# Mutating an antibody Fv against methionine sulfoxide reductase MsrA

The surface this antibody covered on peptide methionine sulfoxide reductase MsrA was mostly helical, with hydrophobic side chains lying among charged ones. The binder was an Fv, the paired variable domains of a heavy and a light chain. All structures and binding outcomes described here were computed, and none was measured.

Target sequence: MTTHAAATTAAATASATASANPSATDTITLGGGCFWCTEAVYERVKGVLAVESGYCNGPVKNPTYEQVCSGDTGHAEVVRVEFGTAQITLREVLEIFFVIHDPTTLNRQGNDAGTQYRSGIYFHDAAQQAVAREVLAEVDAHHGGRAVTELLPEQNYSRAEAYHQHYFANHPNQGYCAMVVAPKVEKFRKTFASKVQPA

Starting Fv: VH: QVQLQESGPGLVKPSETLSLTCSISGVSIDDLTSSWIRQSPGKGLEWIGYIRLSIFINYNPSLKSRLTISVDTSKNQFSLKITSVTAADTAVYYCASGIFDDGYGLEYWGQGTPVTVSS VL: EIVLTQSPATLSVSPGGRASLSCRASQSIYNYLSWYQQKPGQAPRLVIYGASNRATDISPRFSGSRSGTDFNLTISRMQSGDFAVYFCQQLLRLPRTFGQGTKLEIK

Here is the predicted structure of the unmutated complex.
Amino acid sequence: MTTHAAATTAAATASATASANPSATDTITLGGGCFWCTEAVYERVKGVLAVESGYCNGPVKNPTYEQVCSGDTGHAEVVRVEFGTAQITLREVLEIFFVIHDPTTLNRQGNDAGTQYRSGIYFHDAAQQAVAREVLAEVDAHHGGRAVTELLPEQNYSRAEAYHQHYFANHPNQGYCAMVVAPKVEKFRKTFASKVQPA
Amino acid sequence: QVQLQESGPGLVKPSETLSLTCSISGVSIDDLTSSWIRQSPGKGLEWIGYIRLSIFINYNPSLKSRLTISVDTSKNQFSLKITSVTAADTAVYYCASGIFDDGYGLEYWGQGTPVTVSS
Amino acid sequence: EIVLTQSPATLSVSPGGRASLSCRASQSIYNYLSWYQQKPGQAPRLVIYGASNRATDISPRFSGSRSGTDFNLTISRMQSGDFAVYFCQQLLRLPRTFGQGTKLEIK
């Protein structure tokens, strides 16, 4: 009577070819320092459907936040950003990324030092790699050749603990959120006013 | 209504600098990727380059050494300079911009301004 | 650099007829292709973006399609305002090249 294999295969194939199709979605993984910061920005972007904080591109499997904070896991703090390609392009997602974080500081973002805070684009397919390479080259030229953002396939992704998800939305007055996260959100709002999702 | 309008001299002497400005109304330039395109009589369209937020800039490699594209957000304008011009730079020059970035094409166009390079 | 080859160079169609214009990319550009219409003395006008999506205020008589690196623009029930030169442009890689154009003229 019923097999689900064909439907699952078709959905996976459709997802891999995301483009200007009105219902098409795409997902990319970005490391721009503390994932509370990047999450807070992307969950406010028109056309972003979901944002998940996590860890990737280190060898340790299923790390805890405390392990990642040690700097010994090799992981970056990241967000997976799912977006509707008819409402926002991958290029626009990457433009926001490069405006809201400093891509020139090796293994550091502001006062957050460690390999977990490194700048990185972790792509899911070759089309994303091509777009990201072009955007990164422009950013690098703008910074006089000093960009250090890595561009790699996403590997060994783990979802961060539930209490990290939507952290800024749930704790806007927490000290780090008020001093570090909120200014990045405000920079996003100022620079990309037309892309701000209504409250 | 979004409108783009090119301005600048229509005649430029060889070896001098071609300089054009595009004024945008009806939308903030910060919401656009803004491009220069040229068209020689009887020929196709040639992409010159684009600018977004003064950060994201790219040029046609064939012209890159002679090009500068810049933006003035306070005036809602962007500009083109081509140095050391020759007769090969004679064309109609268009400014064109898109709200959804280059991936979705150039929705807004200026009327075009002819530029002749001649002694 | 990605070369876009348009064919035919000129296409003659009677009013009310159907036109099919081709654009072939020299390498994969996925759906990063747009079509423009240019009438004499006018700037180009965006018709199709993302290979198959109609731009604002473009008649449903216009449709775009992709098969691999081959792209087509189809215009049904040709009207007098549809006779123009049509260009494709790829938007994946630098430089953002245009095809050489297809002139669509009255038969």

Numbering runs sequentially along each chain and follows no antibody scheme. Binder residues are labelled heavy or light, and unlabelled residues belong to the target.

At the start, the modelled contacts came from CDR-H2. Heavy Arg52 formed a salt bridge with Glu95, heavy Leu53 rested on Thr191, heavy Ile55 lay against His142, and heavy Phe56 met Glu95, Val135 and Val139. Each mutant was compared with the parent sequence, meaning the best design up to that point.

## Heavy F100L + light Y30K + light L94I

Predicted affinity rose sharply with these mutations. None of the original residues had held a consistent contact, but in a shifted pose all the replacements did. Heavy Leu100 in CDR-H3 lay against Glu92 and Lys195, with a backbone hydrogen bond to the latter. Light Lys30 in CDR-L1 formed salt bridges with Asp26 and Asp125. Light Ile94 in CDR-L3 rested on Glu134 and made a backbone hydrogen bond to it.

Elsewhere, heavy Phe56 reached Val99, while light Tyr32 settled on Thr89 and hydrogen bonded to the Leu90 backbone. A lysine suits a pair of aspartates, but the gain cannot be assigned to any one mutation. This mutant became the parent sequence.

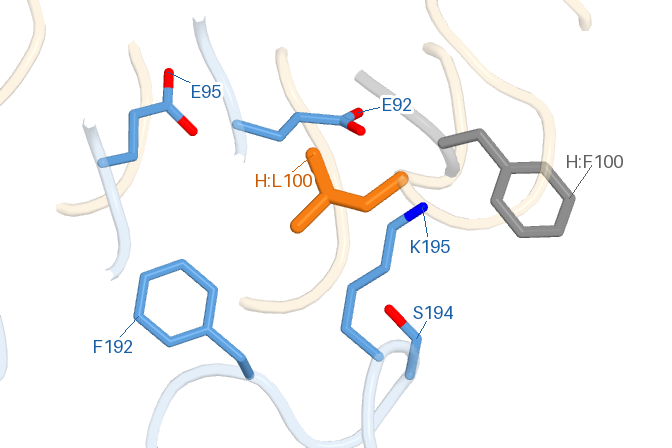
Heavy F100L near Glu92 and Lys195, with the old binder laid onto the new pose, the old side chain gray, the new one orange and target residues blue. Each close-up shows one of several predicted models, with close polar atoms joined by dashes; only those that persist from model to model count as bonds in the text.

## Heavy Y50I

This single mutation made predicted binding much weaker. Heavy Tyr50 in CDR-H2 had lain against Arg91 and Glu138 and hydrogen bonded to both. With isoleucine, the model could not place the Fv reliably. Isoleucine is shorter and has no hydroxyl, so it probably could not bridge those charged side chains. The parent sequence was kept.

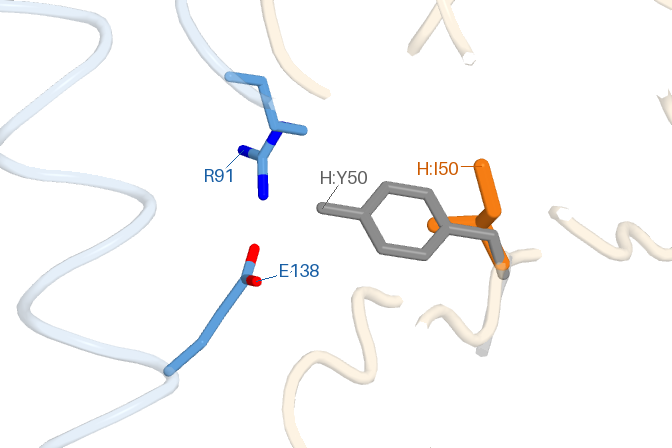
Heavy Y50I beside Arg91 and Glu138, laid onto the parent's pose.

## Heavy I57L + light I94F + light R96L

By the model, this mutant was far less likely to bind, and it was dropped. Heavy Ile57 had only grazed Glu138, light Ile94 had held Glu134, and light Arg96 had sat near the like-charged Arg91. No dependable pose remained. Removing a possible repulsion was not enough in this combination, perhaps because the bulkier phenylalanine disturbed the fit at Glu134.

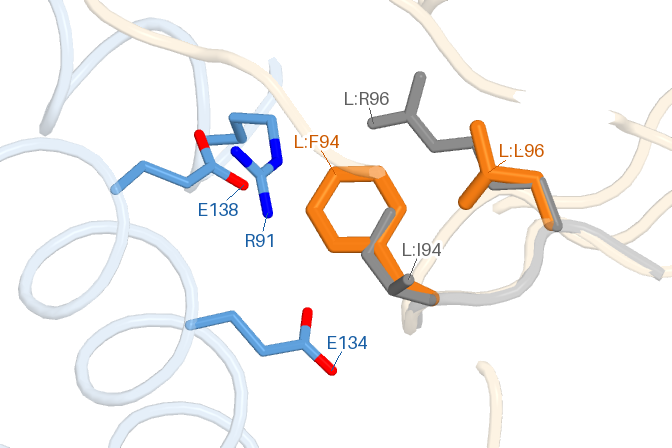
Light I94F + light R96L near Arg91, Glu134 and Glu138, laid onto the parent's pose.

## Heavy F56R + heavy L100W + light R96E

The combination was computed to be strongly unfavorable and was discarded. Heavy Phe56 had rested on Glu95, Phe98, Val99, Val135 and Val139, a largely hydrophobic patch where an arginine's charge would be costly to bury. Tryptophan also added bulk where heavy Leu100 had met Glu92 and Lys195. Light Glu96 could in principle have paired with Arg91, but no reliable complex emerged to show it.

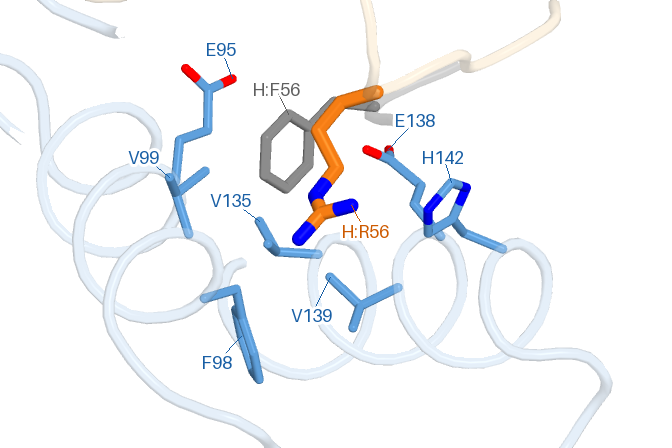
Heavy F56R among Phe98, Val99, Val135 and Val139, laid onto the parent's pose.

## Heavy S54A + heavy F56I + light N31I

Predicted affinity fell steeply, so the parent sequence stayed. Heavy Ser54 and light Asn31 had only brushed His142 and Thr85, respectively, which makes heavy Phe56 the likeliest source of the loss. Isoleucine is hydrophobic too, but its branched shape may not cover the patch as a flat ring does. The mutant had no convincing pose.

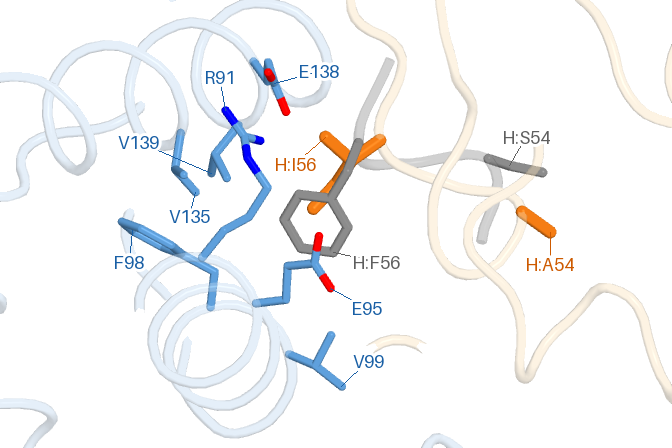
Heavy F56I + heavy S54A near Glu95, Phe98, Val135 and Val139, laid onto the parent's pose.

## Heavy L100F + heavy D101G + light K30R

Predicted binding was stronger, and this mutant became the parent sequence. The pose shifted. The restored heavy Phe100 leaned on Lys195, without the leucine's Glu92 contact or backbone hydrogen bond. Heavy Asp101 had formed a salt bridge with Lys46 and touched Lys195, whereas glycine merely skimmed Glu92. Light Arg30 kept the salt bridges to Asp26 and Asp125.

The lost contacts do not explain an improvement. Possibly glycine let CDR-H3 relax, or removing an acid near Glu92 helped. The result also showed that leucine at heavy position 100 was not essential.

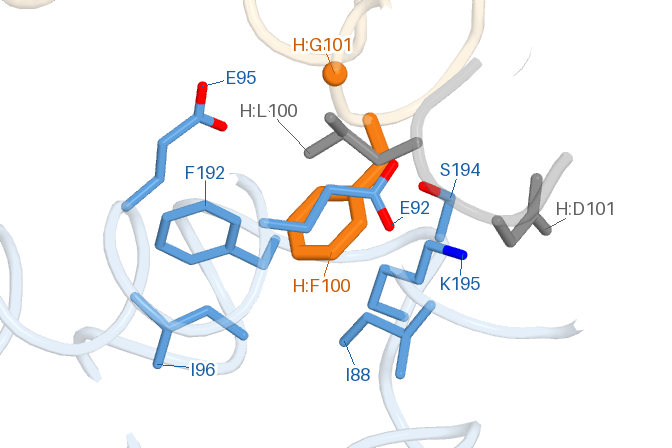
Heavy L100F + heavy D101G near Glu92, Glu95 and Lys195, with the old binder laid onto the new pose.

## Heavy Y50W + heavy L53P + heavy G101T

The model judged this mutant much less likely to bind and found no settled placement for it. Tryptophan is aromatic but lacks the hydroxyl with which heavy Tyr50 could bond to Arg91 and Glu138. Proline replaced a leucine resting on Thr191 and Phe192 and may have distorted CDR-H2, while threonine added bulk near Glu92. Any of these could have contributed, and none was kept.

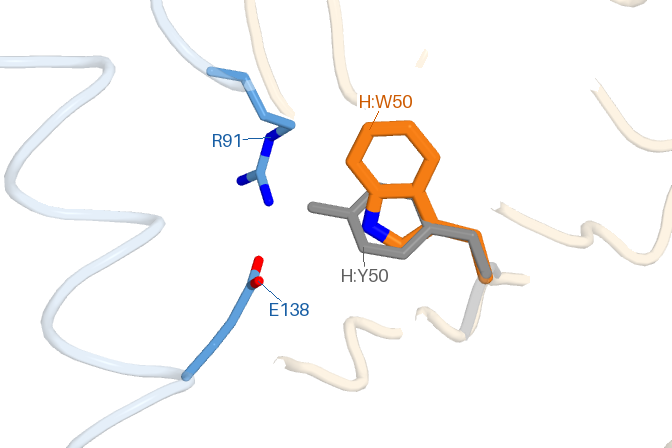
Heavy Y50W beside Arg91 and Glu138, laid onto the parent's pose.

## Heavy Y50L + heavy Y104R + light I94T

These mutations brought a large drop in predicted affinity and were not retained. Heavy Leu50 lost the tyrosine's bonds to Arg91 and Glu138. Heavy Tyr104 had lain along Thr85, Ala86, Gln87 and Thr89, hydrogen bonding to the backbone at Thr85, Ala86 and Gln87, but arginine found no lasting partner.

Light Thr94 kept the backbone bond to Glu134 and added another hydrogen bond to it. In the shifted pose, heavy Asn58 traded packing against Glu138 for a bond to Arg91, and heavy Phe56 left Val135. The new polar contacts apparently could not make up for the tyrosines.

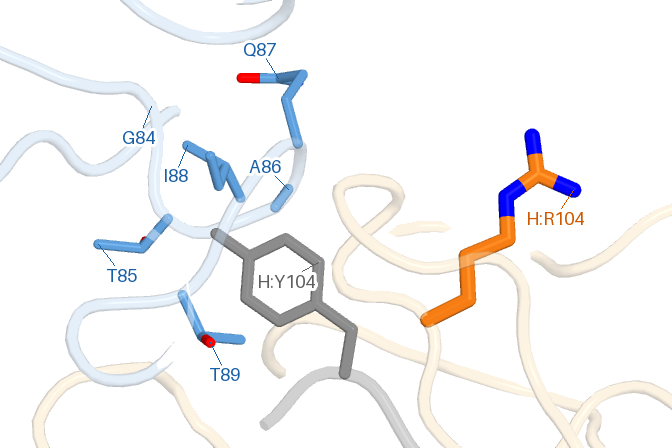
Heavy Y104R beside Thr85, Ala86, Gln87 and Thr89.

## Heavy F56E

On its own, this mutation was computed to be highly unfavorable, with no reliable pose. It replaced the ring lying on Phe98, Val99, Val135 and Val139 with a carboxylate, close to Glu95. Lost hydrophobic packing and charge repulsion probably acted together. The parent sequence was unchanged.

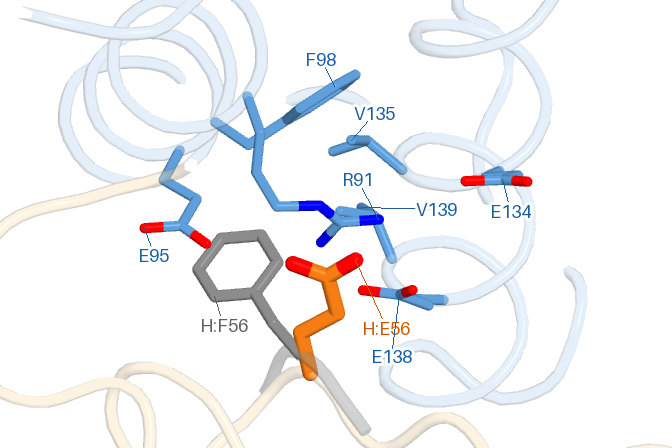
Heavy F56E near Glu95, Phe98, Val135 and Val139, laid onto the parent's pose.

## Heavy D30E + heavy F56I + light Y32F

Predicted binding weakened greatly, and the mutant was set aside. Heavy Asp30 in CDR-H1 had been at the fringe of Thr191, and light Tyr32 had rested on Thr89. Both replacements were conservative, yet the Fv could not be placed with confidence. Heavy F56I had now failed alongside different partners, which points toward the missing ring without isolating it.

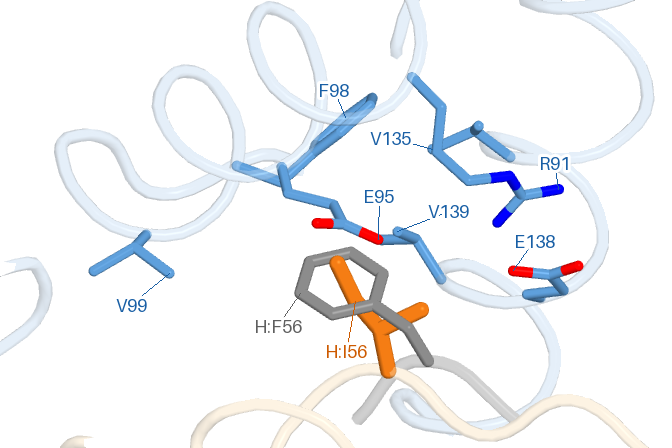
Heavy F56I among Phe98, Val99, Val135 and Val139.

## Heavy F56Y + heavy F100I + light L92S

This set left the Fv far less likely to bind, by the model, and was rejected without a trustworthy pose. Tyrosine kept the ring at heavy position 56 but may have pushed a hydroxyl into the hydrophobic patch. Heavy Phe100 had been lying on Lys195 and light Leu92 on Val131, so smaller residues there could equally have cost packing.

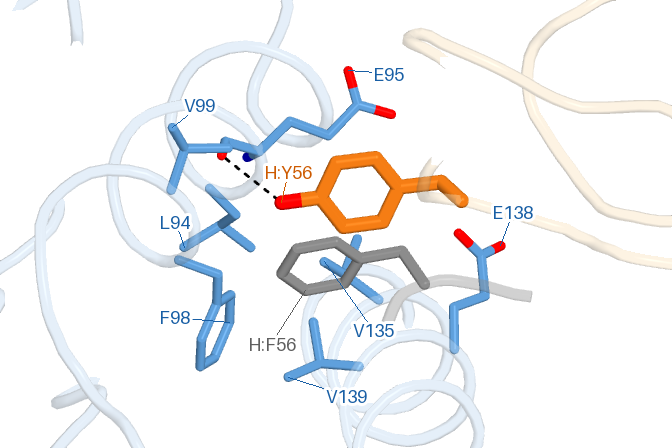
Heavy F56Y near Leu94, Phe98, Val99 and Val135.

## Heavy D102N

Predicted affinity rose with this single mutation, which was carried into the parent sequence. Heavy Asp102 in CDR-H3 had been in marginal contact with Arg91, and the asparagine was similarly marginal at Glu92. As the pose shifted, heavy Phe100 gained contact with Glu95, while heavy Tyr104 lost its packing and backbone bond at Ala86.

The benefit therefore seems indirect. An amide has nearly the same shape as a carboxylate without the charge, which may have let the loop settle against the acidic Glu92 and Glu95.

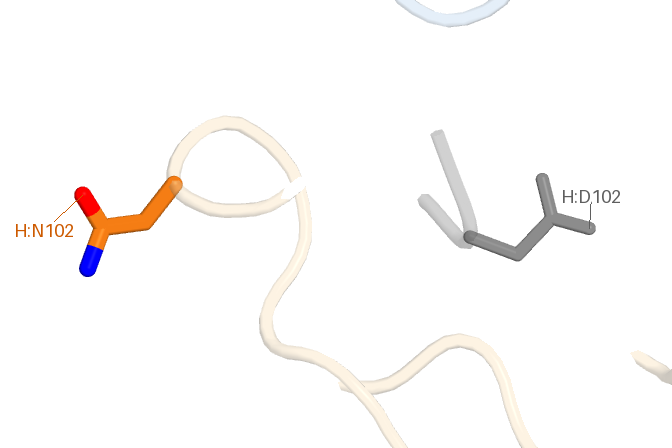
Heavy D102N, with the old binder laid onto the new pose and no target residue close enough to be drawn.

## Heavy F56L + heavy Y104M + light Y32H

The computed effect was very unfavorable, and the parent sequence was retained. Leucine offered the hydrophobic patch a smaller, nonaromatic side chain than heavy Phe56. Heavy Tyr104 and light Tyr32, which both rested on Thr89, were replaced at the same time. No credible pose remained, so the losses at these sites cannot be separated.

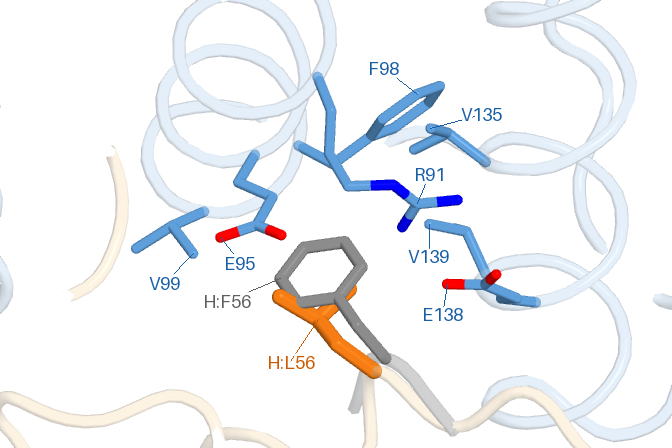
Heavy F56L among Phe98, Val99, Val135 and Val139, laid onto the parent's pose.

## Heavy I55T + heavy F100H + light R96V

Much weaker binding was predicted, and these mutations were left behind. Heavy Phe100 had by now been nestled among Glu92, Glu95, Ile96, Phe192 and Lys195, with a backbone hydrogen bond to Ser194. Histidine made only glancing contact with Glu92, Ser194 and Lys195, suggesting that a smaller, more polar ring suited this site poorly.

Heavy Thr55 still met His142, and light Val96 had no consistent partner. Heavy Tyr104 regained contact with Ala86 and Gln87, including the Ala86 backbone bond, but that did not compensate.

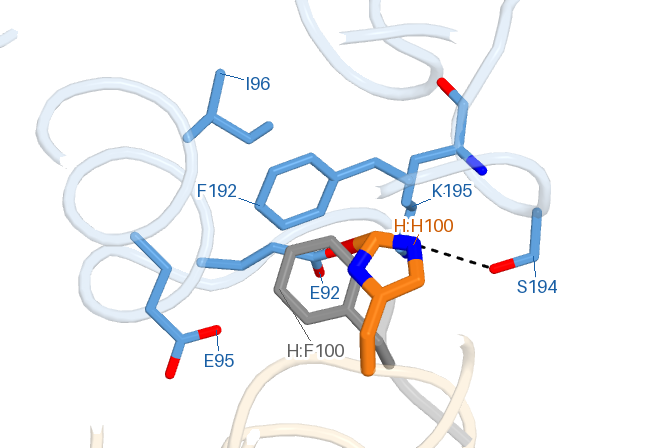
Heavy F100H near Glu92, Ile96, Phe192 and Lys195.

## Heavy G101Y + light Y32S + light R96K

Predicted affinity dropped a long way, and the mutant was not kept. Heavy Tyr101 preserved the glycine's backbone hydrogen bond to Glu92, though the pose shifted. Light Ser32 lost the tyrosine's contact with Thr89, and light Lys96 made no regular contact where arginine had sat near Arg91. The missing light-chain ring and the added bulk in CDR-H3 are both plausible causes.

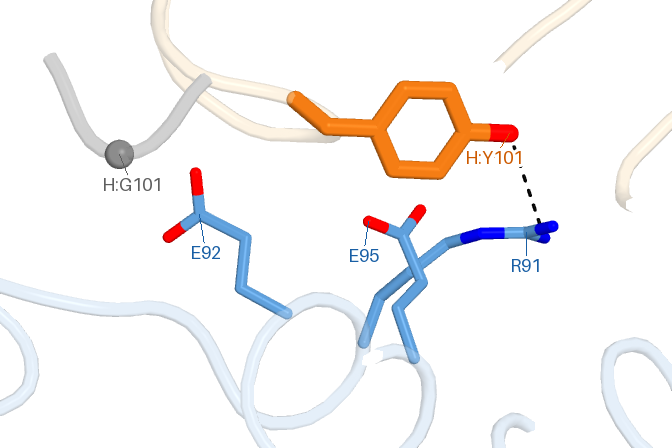
Heavy G101Y near Arg91, Glu92 and Glu95, with the old binder laid onto the new pose.

## Heavy R52K + heavy I55S + heavy F56H

According to the model, this mutant was far less likely to bind, so the parent sequence stood. Lysine kept the charge of heavy Arg52, but perhaps not the geometry of its salt bridge to Glu95. Serine offered His142 less surface than isoleucine had, and histidine put a polar ring on the hydrophobic patch. With so much of CDR-H2 altered, the pose was uncertain.

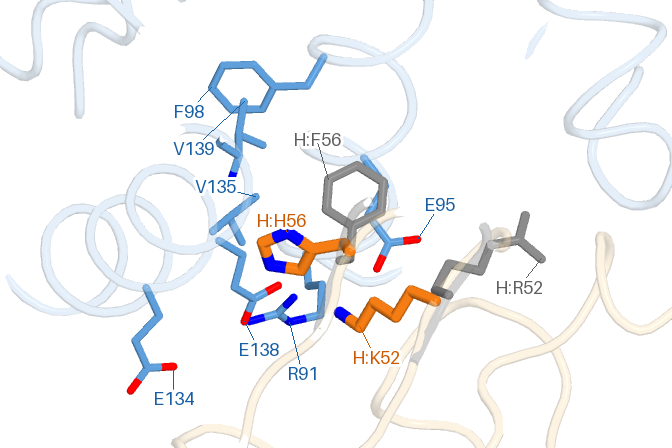
Heavy F56H + heavy R52K near Glu95, Phe98 and Val135, laid onto the parent's pose.

## Heavy G101K

This mutation alone made predicted binding far weaker and was discarded. The glycine's backbone hydrogen bond to Glu92 disappeared, and the lysine only brushed Ala86 and Gln87 instead of pairing with that glutamate. Heavy Phe100 also lost Glu95. Glycine probably allowed a close fit of the loop that larger side chains disturbed, even one of apparently helpful charge.

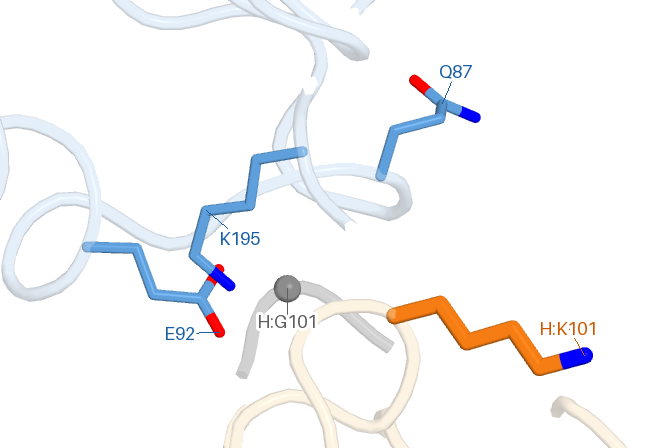
Heavy G101K near Gln87, Glu92 and Lys195.

## The final design and what MsrA favors

The best design overall was the heavy D102N mutant. Relative to the start, it carried heavy D101G + heavy D102N + light Y30R + light L94I, with heavy position 100 back at phenylalanine. Its predicted binding was far stronger, and its interface was modelled with confidence.

Final Fv: VH: QVQLQESGPGLVKPSETLSLTCSISGVSIDDLTSSWIRQSPGKGLEWIGYIRLSIFINYNPSLKSRLTISVDTSKNQFSLKITSVTAADTAVYYCASGIFGNGYGLEYWGQGTPVTVSS VL: EIVLTQSPATLSVSPGGRASLSCRASQSIRNYLSWYQQKPGQAPRLVIYGASNRATDISPRFSGSRSGTDFNLTISRMQSGDFAVYFCQQLLRIPRTFGQGTKLEIK

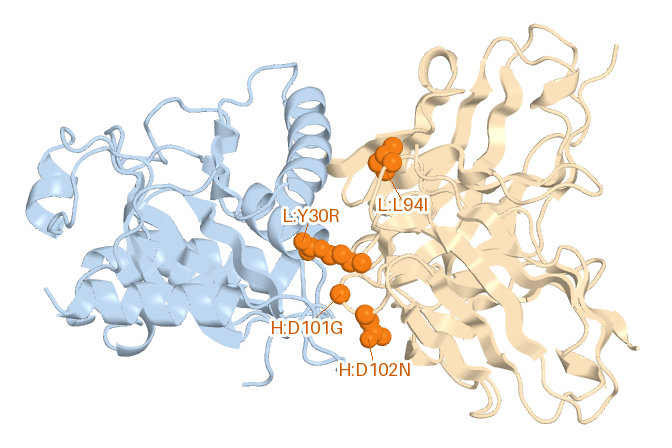
The final complex, with the target pale blue, the binder pale orange and side chains that differ from the start as orange spheres.

The predictions favor an aromatic core with well-placed polar groups. Heavy Phe56 covers the patch around Phe98, Val99, Val135 and Val139, and heavy Tyr50 bridges Arg91 and Glu138. Every mutant that replaced either fared much worse, although only heavy F56E and heavy Y50I were tested alone. Heavy position 100 appears to suit a large hydrophobic residue near Ile96 and Phe192. Beside it, the model prefers glycine at heavy 101 and neutral asparagine at heavy 102.

Around that core, the favored design sets positive charges against target acids: heavy Arg52 at Glu95, light Arg30 at Asp26 and Asp125, and light Arg93 at Glu134. Light Ile94 also holds Glu134, light Leu92 covers Val131, and heavy Tyr104 and light Tyr32 rest on Thr89.

The predictions argue against a charge at heavy 56, an aliphatic residue at heavy 50 and a long side chain at heavy 101. They also give no support for replacing light Arg96 merely because it lies near Arg91, since every mutant that did so fared worse, though always with other mutations present.